The starting design is a 66-residue helical minibinder that rests its first helix against an ATP-dependent metalloprotease from Pirellulaceae. Every structure and binding effect described here is computed, and none has been measured.

Target sequence: MGIRRRFGYTKIMNTPDSNSSPAKPDEGDTPSRTATAYHEAGHAVMAVSLGRQIHKVTIAPGKQAFGGTRLGHCEIKKGRTKGANDQLEDDVLILLAGMVAEARFTGQYCHRGADRDLKDVANLLCTRAASSRQHVTLRRRMLAKTEHILSDDAHVAAMTIIADELLEKTTISGRAVRHHFHQAQQQHS

Starting binder sequence: PESRREAFEAMMELWDRFTEMRRALAEGRSVGGITREQLAAFYEEYKRAQQTGEFRELLERLRRYA

Predicted structure:
């Protein structure tokens, strides 16, 4: 069934590939708790910078309805964007922000931690790309834009603070996220 | 940075190819003669490449099958 909500929240989930074998207990293919915290902080900072409301952010593991383990998620309100916006572009920026923020921490992009995000990006971008080459070009453009936005000193500071609080508290409110974002903006203005 | 962006694109192409090849083999279709064991070996190399950022050589080798 499709996902349709007027005033609900859309979960942006950081989920590993569900057909992984549970052969080893603690290592291998699963992002670290710290990498997950930066991933979710990336989603959160991008969402706030684009005017979206956030209900909460968590790095608590969970299970999905179709099997598979959720590593963390941001509950971002659907709907209002500021000004004359391209909502599809904004959604893509928010989706890519998780893996970009994580890569900023780890030094490497990791597909496994962003599998759901990247599937959602592909679905959105296919509505604007007439060919595989256009799809790749558009994805490259959106990644570059995401990297540029998240390289801002205030946004970097916000992601760091939010990730640290997620590691300490596991779950933080949208109010806390907005507070840290605005605090970082004031300190770097 | 440019090198991270280039690695990202190679990583994404590798994943697209893995997805297509796994799907084709599961449906009983041939993909350039690659076996399930060979594809699994490429996937193990891909997992290691995610830690080093070195996707380009792996991609060139996988491209030989399709």
């Amino acid at each position: 069934m499709g996902i349709r909500r007027r005033f609900g929240y859309t979960k942006i989930m950081n989920t590993p590939d569900s057909n992984s074998s549970p052969a080893k207990p603690d290592e291998g293919d699963t992002p670290s708790r710290t990498a997950t915290a930066y991933h979710e902080a990336g989603h959160a900072v991008m969402a706030v910078s684009l005017g979206r409301q956030i209900h909460k952010v968590t790095i608590a593991p969970g299970k999905q309805a179709f099997g598979g383990t959720r590593l963390g998620h941001c509950e971002i309100k659907k709907g209002r964007t500021k000004g004359a916006n391209d909502q599809l572009e904004d959604d893509v920026l928010i989706l890519l922000a998780g893996m970009v923020a994580e890569a900023r921490f780890t030094g490497q992009y990791c597909h496994r931690g962003a599998d759901r995000d990247l599937k959602d990006v592909a679905n959105l971008l296919c509505t604007r790309a007439a060919s595989s080459r256009q799809h790749v070009t558009l994805r490259r453009r959106m990644l570059a834009k995401t990297e540029h936005i998240l390289s801002d000193d205030a946004h970097v500071a916000a992601m760091t603070i939010i990730a640290d609080e997620l590691l300490e508290k596991t779950t933080i409110s949208g109010r806390a996220v907005r507070h840290h974002f605005h605090q970082a903006q004031q300190q770097h203005s | 940075p440019e090198s991270r962006r280039e690695a990202f694109e190679a990583m994404m192409e590798l994943w697209d190819r893995f997805t297509e090849m796994r799907r084709a083999l599961a449906e009983g279709r041939s993909v350039g003669g690659i076996t399930r064991e060979q594809l699994a070996a490429f996937y193990e190399e891909y997992k290691r490449a995610q830690q080093t950022g070195e996707f380009r050589e792996l991609l060139e080798r996988l491209r030989r099958y399709a």

The binder's Phe8 lies among the target's Met99, Tyr109, Leu118, Arg139 and Leu143, with binder Met11, Met12 and Trp15 against target His111. Binder Arg5 forms a salt bridge with target Glu147, while the second helix and the loop after it hydrogen-bond to target Arg112 and Gln108.

## Positions 4, 15 and 51

What happens with methionine in place of Arg4, histidine in place of Trp15 and arginine in place of Gln51? The old residues meet, respectively, the target's Tyr109, His111 and, only faintly, Gly28 and Gln108.

Predicted affinity rises sharply, and this candidate becomes the running best. The binder shifts: Met4 lies against target Ala103, Arg104 and Tyr109, His15 meets Leu118, and Arg51 hydrogen-bonds to the backbone of Gly28. Binder Phe8 gains target Val100 and Ala103, while the hydrogen bonds to Gln108 go. Better seating of the first helix may explain the gain, though no single mutation can be credited.

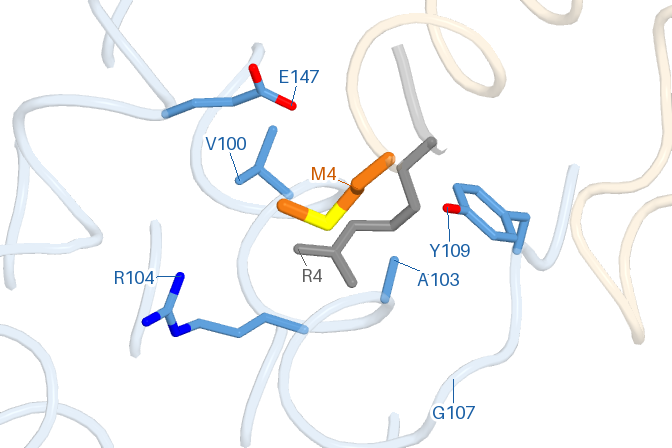
Methionine (orange) in place of Arg4 (gray), with target residues including Ala103, Arg104 and Tyr109 in blue. In every panel, a dashed line is a polar contact in that particular model; the discussion ignores those that don't recur across predictions.

## Position 46

Is there room for tryptophan in place of Tyr46, a second-helix residue that only grazes target His111?

The candidate ranks far worse, and no reliable bound arrangement emerges. The larger ring may crowd the interface or the binder's own helices.

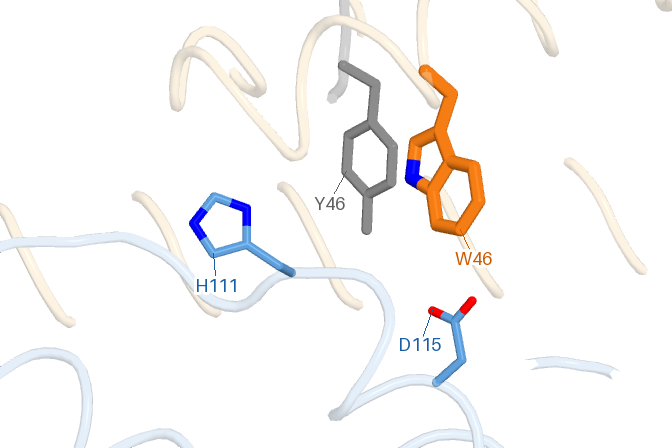
Tryptophan in place of Tyr46, near target His111 and Asp115.

## Positions 8 and 15

How does the binder fare with leucine in place of Phe8 and glutamate in place of His15? Phe8 sits among target Met99, Val100, Ala103, Tyr109 and Leu143, and His15 rests on Leu118.

Predicted affinity is about unchanged, so the running best stays. In a shifted pose, Leu8 keeps much of the hydrophobic patch. Glu15 touches target Leu118 and Lys119 but comes near the like-charged Asp115. Gains and losses may cancel.

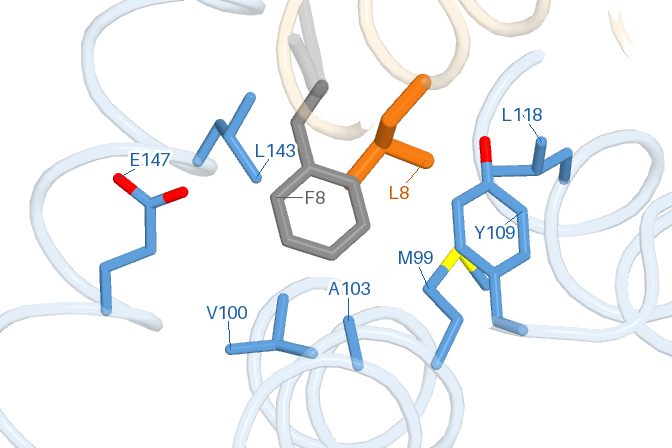
Leucine in place of Phe8, with target Met99, Tyr109, Leu118 and Leu143.

## Positions 9 and 51

What about histidine in place of Glu9 and glutamate in place of Arg51? Glu9 makes a salt bridge with target Arg140, and Arg51 bonds to the Gly28 backbone.

Together they are expected to hurt. His9 holds target Arg140 by a hydrogen bond without the charge pairing, and Glu51 merely brushes Gly107 and Gln108. Either weakened contact could be responsible.

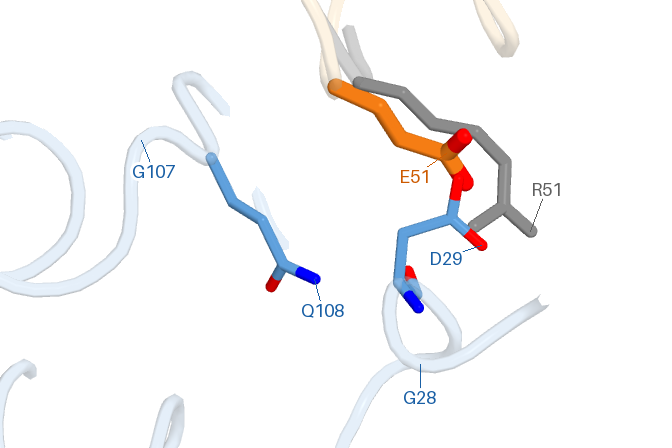
Glutamate in place of Arg51, near target Gly28, Asp29, Gly107 and Gln108.

## Positions 8 and 12

Can leucine in place of Phe8 be paired with aspartate in place of Met12? Next to the patch that Phe8 fills, Met12 contacts target Leu96, Met99, Leu118 and Arg139.

The pair is computed to be strongly unfavorable, with no dependable pose. Since Leu8 is tolerated alongside Glu15, suspicion falls on Asp12, which would put a short, charged side chain on a largely greasy surface.

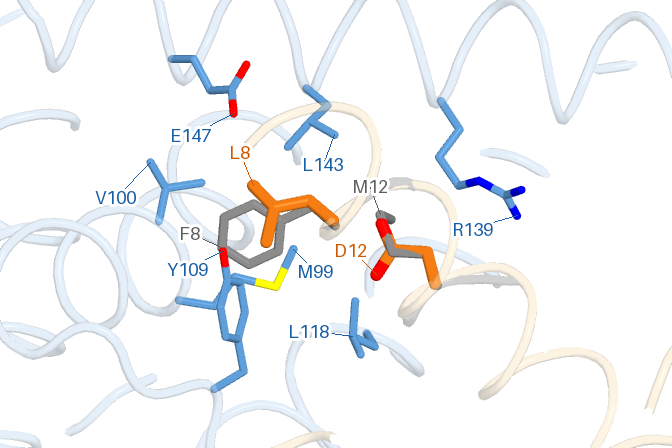
Leucine and aspartate in place of Phe8 and Met12, laid onto the earlier pose by target Met99, Leu118, Arg139 and Leu143.

## Position 4

What does restoring arginine in place of Met4 do? The methionine lies against target Ala103, Arg104 and Tyr109.

This mutation is expected to enhance affinity and is carried forward. The contacts do not say why, since Arg4 sits near the like-charged target Arg104. The result does suggest that the first candidate owes its gain to His15, Arg51 or both.

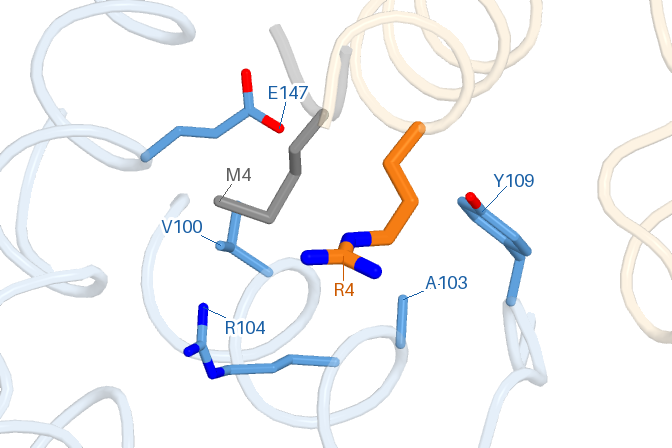
Arginine in place of Met4, beside target Ala103, Arg104, Tyr109 and Glu147.

## Position 57

Does aspartate in place of Glu57 matter, when this third-helix residue has no lasting contact with the target?

The candidate ranks worse. Asp57 makes no lasting contact either, but binder Met12 loses target Leu96. Aspartate suits helices less well than glutamate, so the effect may pass through the binder's fold.

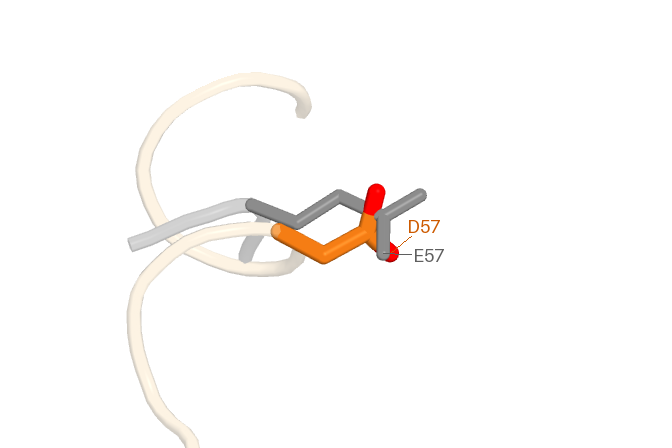
Aspartate in place of Glu57, with no target residue close enough to draw.

## Positions 8, 19 and 50

What follows from leucine in place of Phe8, methionine in place of Thr19 and arginine in place of Gln50? Phe8 occupies its hydrophobic patch, Thr19 has no regular partner on the target, and Gln50 touches and hydrogen-bonds to target Tyr109 and His111.

Predicted affinity falls steeply, and the binder finds no convincing placement. This candidate alone cannot show which mutation is responsible.

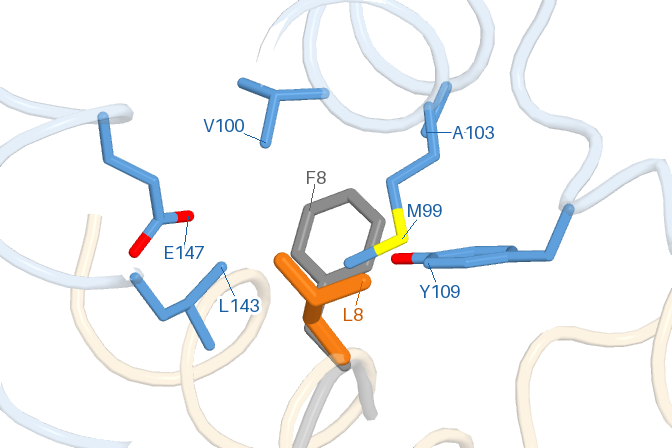
Leucine in place of Phe8, laid onto the earlier pose among target Met99, Val100, Tyr109 and Leu143.

## Position 22

Is lysine in place of Arg22, which holds no steady target contact, an even trade?

It is expected to reduce affinity. Lys22 keeps the charge and likewise makes no stable contact, so the interface offers no explanation.

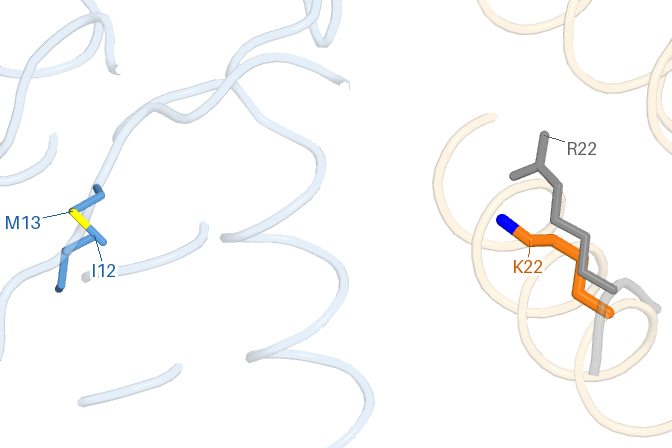
Lysine in place of Arg22, with target Ile12 and Met13.

## Positions 8 and 50

How do leucine in place of Phe8 and arginine in place of Gln50 behave if Thr19 stays? Phe8 again starts in the patch around target Met99, and Gln50 against Tyr109 and His111.

The combination is computed to be favorable and becomes the running best. The pose shifts, yet Leu8 keeps the phenylalanine's partners. Arg50 retains the backbone hydrogen bond to target Tyr109 and adds a salt bridge with Asp115, while binder Arg4 pairs with target Glu147. These charge pairs plausibly help, although the two mutations share the credit. Only Met19 separates this candidate from the earlier triple mutant, which pins that loss on methionine in this setting.

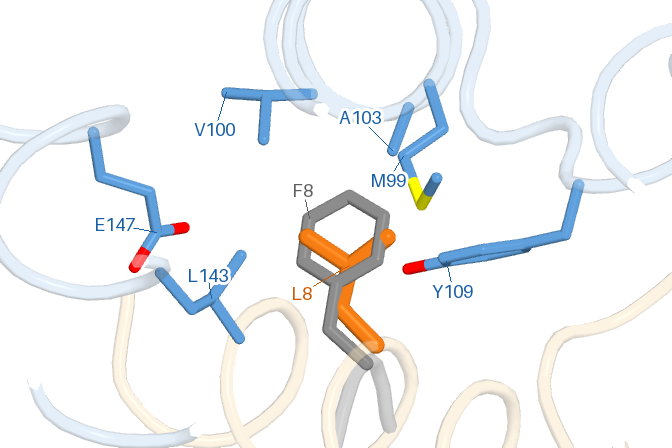
Leucine in place of Phe8, among target Met99, Val100, Ala103, Tyr109 and Leu143.

## Positions 7 and 46

What comes of leucine in place of Ala7 and phenylalanine in place of Tyr46? Ala7 sits against target Tyr109, and Tyr46 just skims Asp115 and Leu118.

This candidate ranks much worse and yields no trustworthy pose. Leucine may be too bulky beside target Tyr109, or the binder may need the Tyr46 hydroxyl, which tryptophan also lacks.

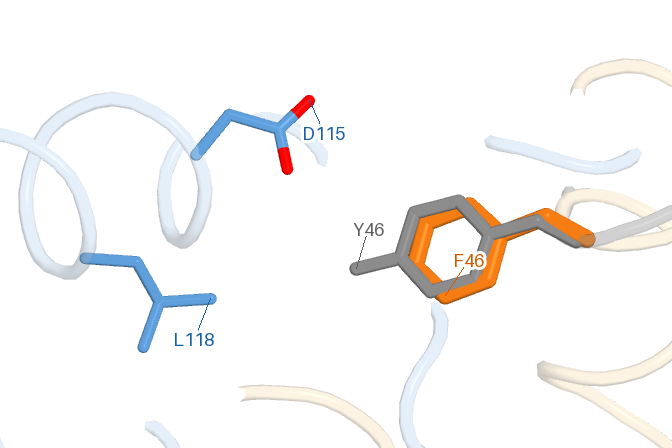
Phenylalanine in place of Tyr46, laid onto the earlier pose near target Asp115 and Leu118.

## Positions 2 and 47

What is the effect of leucine in place of both Glu2 and Lys47? Glu2, near the binder's tip, has no settled target contact, and Lys47 leans on target Asp29.

Predicted affinity rises, and both mutations are kept. Leu2 stays free of the target, and Leu47 scarcely reaches Arg112. Binder Tyr43 gains a hydrogen bond to that arginine, although binder Arg50 also draws near it and Asp16 loses a bond to target His135. Removing lysine's positive charge near Arg112 may help, but the contacts leave the cause open.

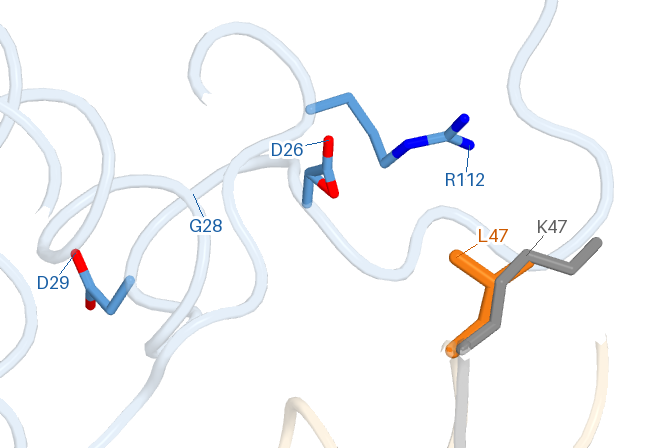
Leucine in place of Lys47, near target Asp29 and Arg112.

## Positions 9 and 50

How does the interface respond to arginine in place of Glu9 and methionine in place of Arg50? Glu9 pairs with target Arg140, and Arg50 pairs with Asp115 while bonding to the backbone of Tyr109 and His111.

The change is expected to hurt badly. Arg9 hardly touches target Arg140, and Met50 keeps a backbone bond to Tyr109 but cannot pair with Asp115. Binder Arg5 and Ala7 also lose packing. Giving up both salt bridges probably contributes, in unknown shares.

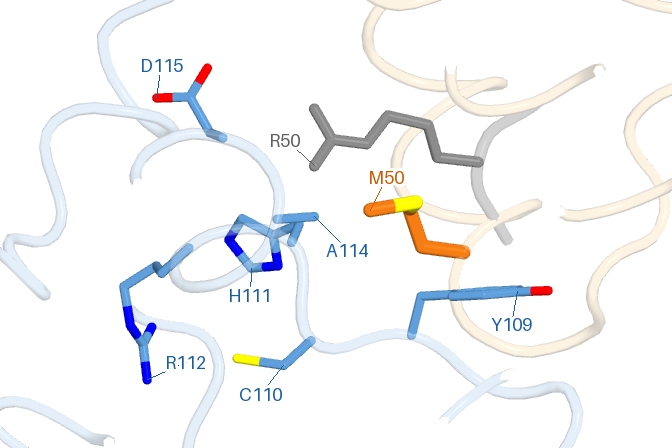
Methionine in place of Arg50, beside target Tyr109, His111, Arg112 and Asp115.

## Glutamine at position 5

What happens with glutamine in place of Arg5, which lies along target Leu143 and Ala144 and forms a salt bridge with Glu147?

The mutation is computed to be highly unfavorable, leaving no credible pose. Glutamine is shorter and uncharged, so lost packing, lost charge or both could matter.

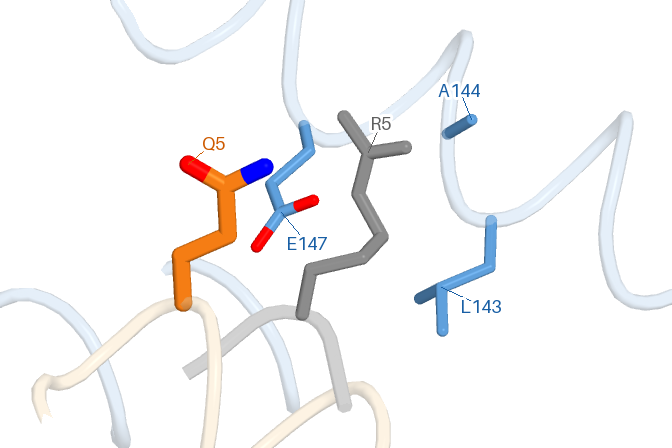
Glutamine in place of Arg5, by target Leu143, Ala144 and Glu147.

## Methionine at position 5

And how does methionine in place of Arg5 fare against the same target residues, Leu143, Ala144 and Glu147?

It ranks about level and is not carried forward. Met5 packs against target Leu143 and Glu147 without a salt bridge. Charge therefore seems dispensable here, and methionine may supply nonpolar contact that glutamine cannot.

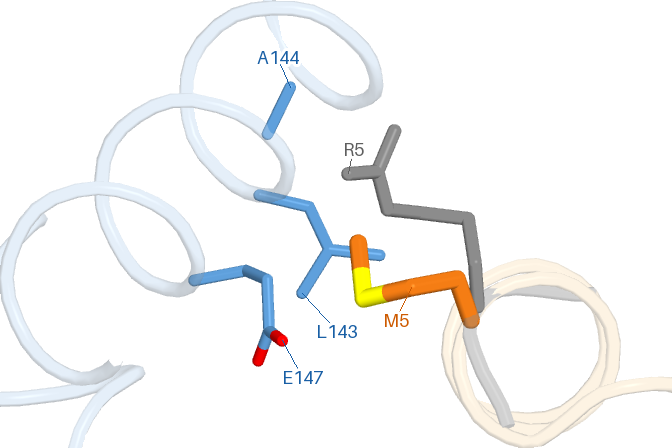
Methionine in place of Arg5, by target Leu143, Ala144 and Glu147.

## The resulting design

The best design overall carries Leu2, Leu8, His15, Leu47, Arg50 and Arg51. It ranks far better than the start, and its interface is predicted with confidence.

Final binder sequence: PLSRREALEAMMELHDRFTEMRRALAEGRSVGGITREQLAAFYEEYLRARRTGEFRELLERLRRYA

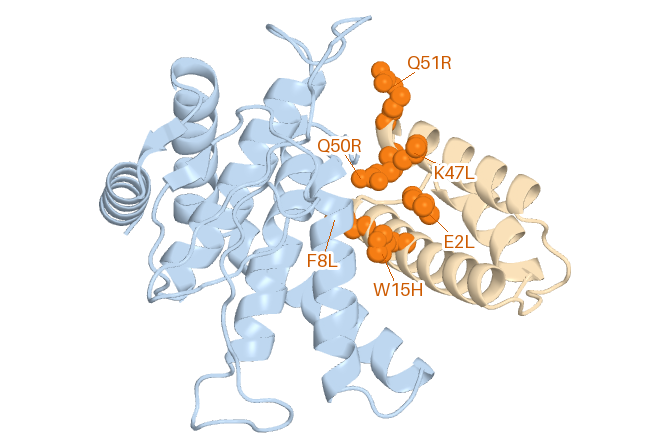
The final complex, with the target pale blue, the binder pale orange and side chains that differ from the start as orange spheres.

The predictions favor a first helix that lays hydrophobic side chains on the target's Leu96, Met99, Val100, Tyr109, Leu118 and Leu143: leucine or phenylalanine at binder position 8, and methionine at 11 and 12. Position 7 stays small in the best design, with histidine at 15. Position 5 takes arginine or methionine, and position 4 prefers arginine to methionine.

Around this core, the favored design matches charges, pairing binder Glu9 with target Arg140, Asp16 with Arg139 and Arg50 with Asp115. Binder Arg50, Arg51 and Phe55 also hold the target's Tyr109 loop.

The predictions argue against glutamine at 5, methionine at 19 and tryptophan at 46 and, less directly, against aspartate at 12 or giving up the acid at 9. They also favor keeping Arg22 and Glu57, where even conservative swaps rank worse despite the lack of steady target contact.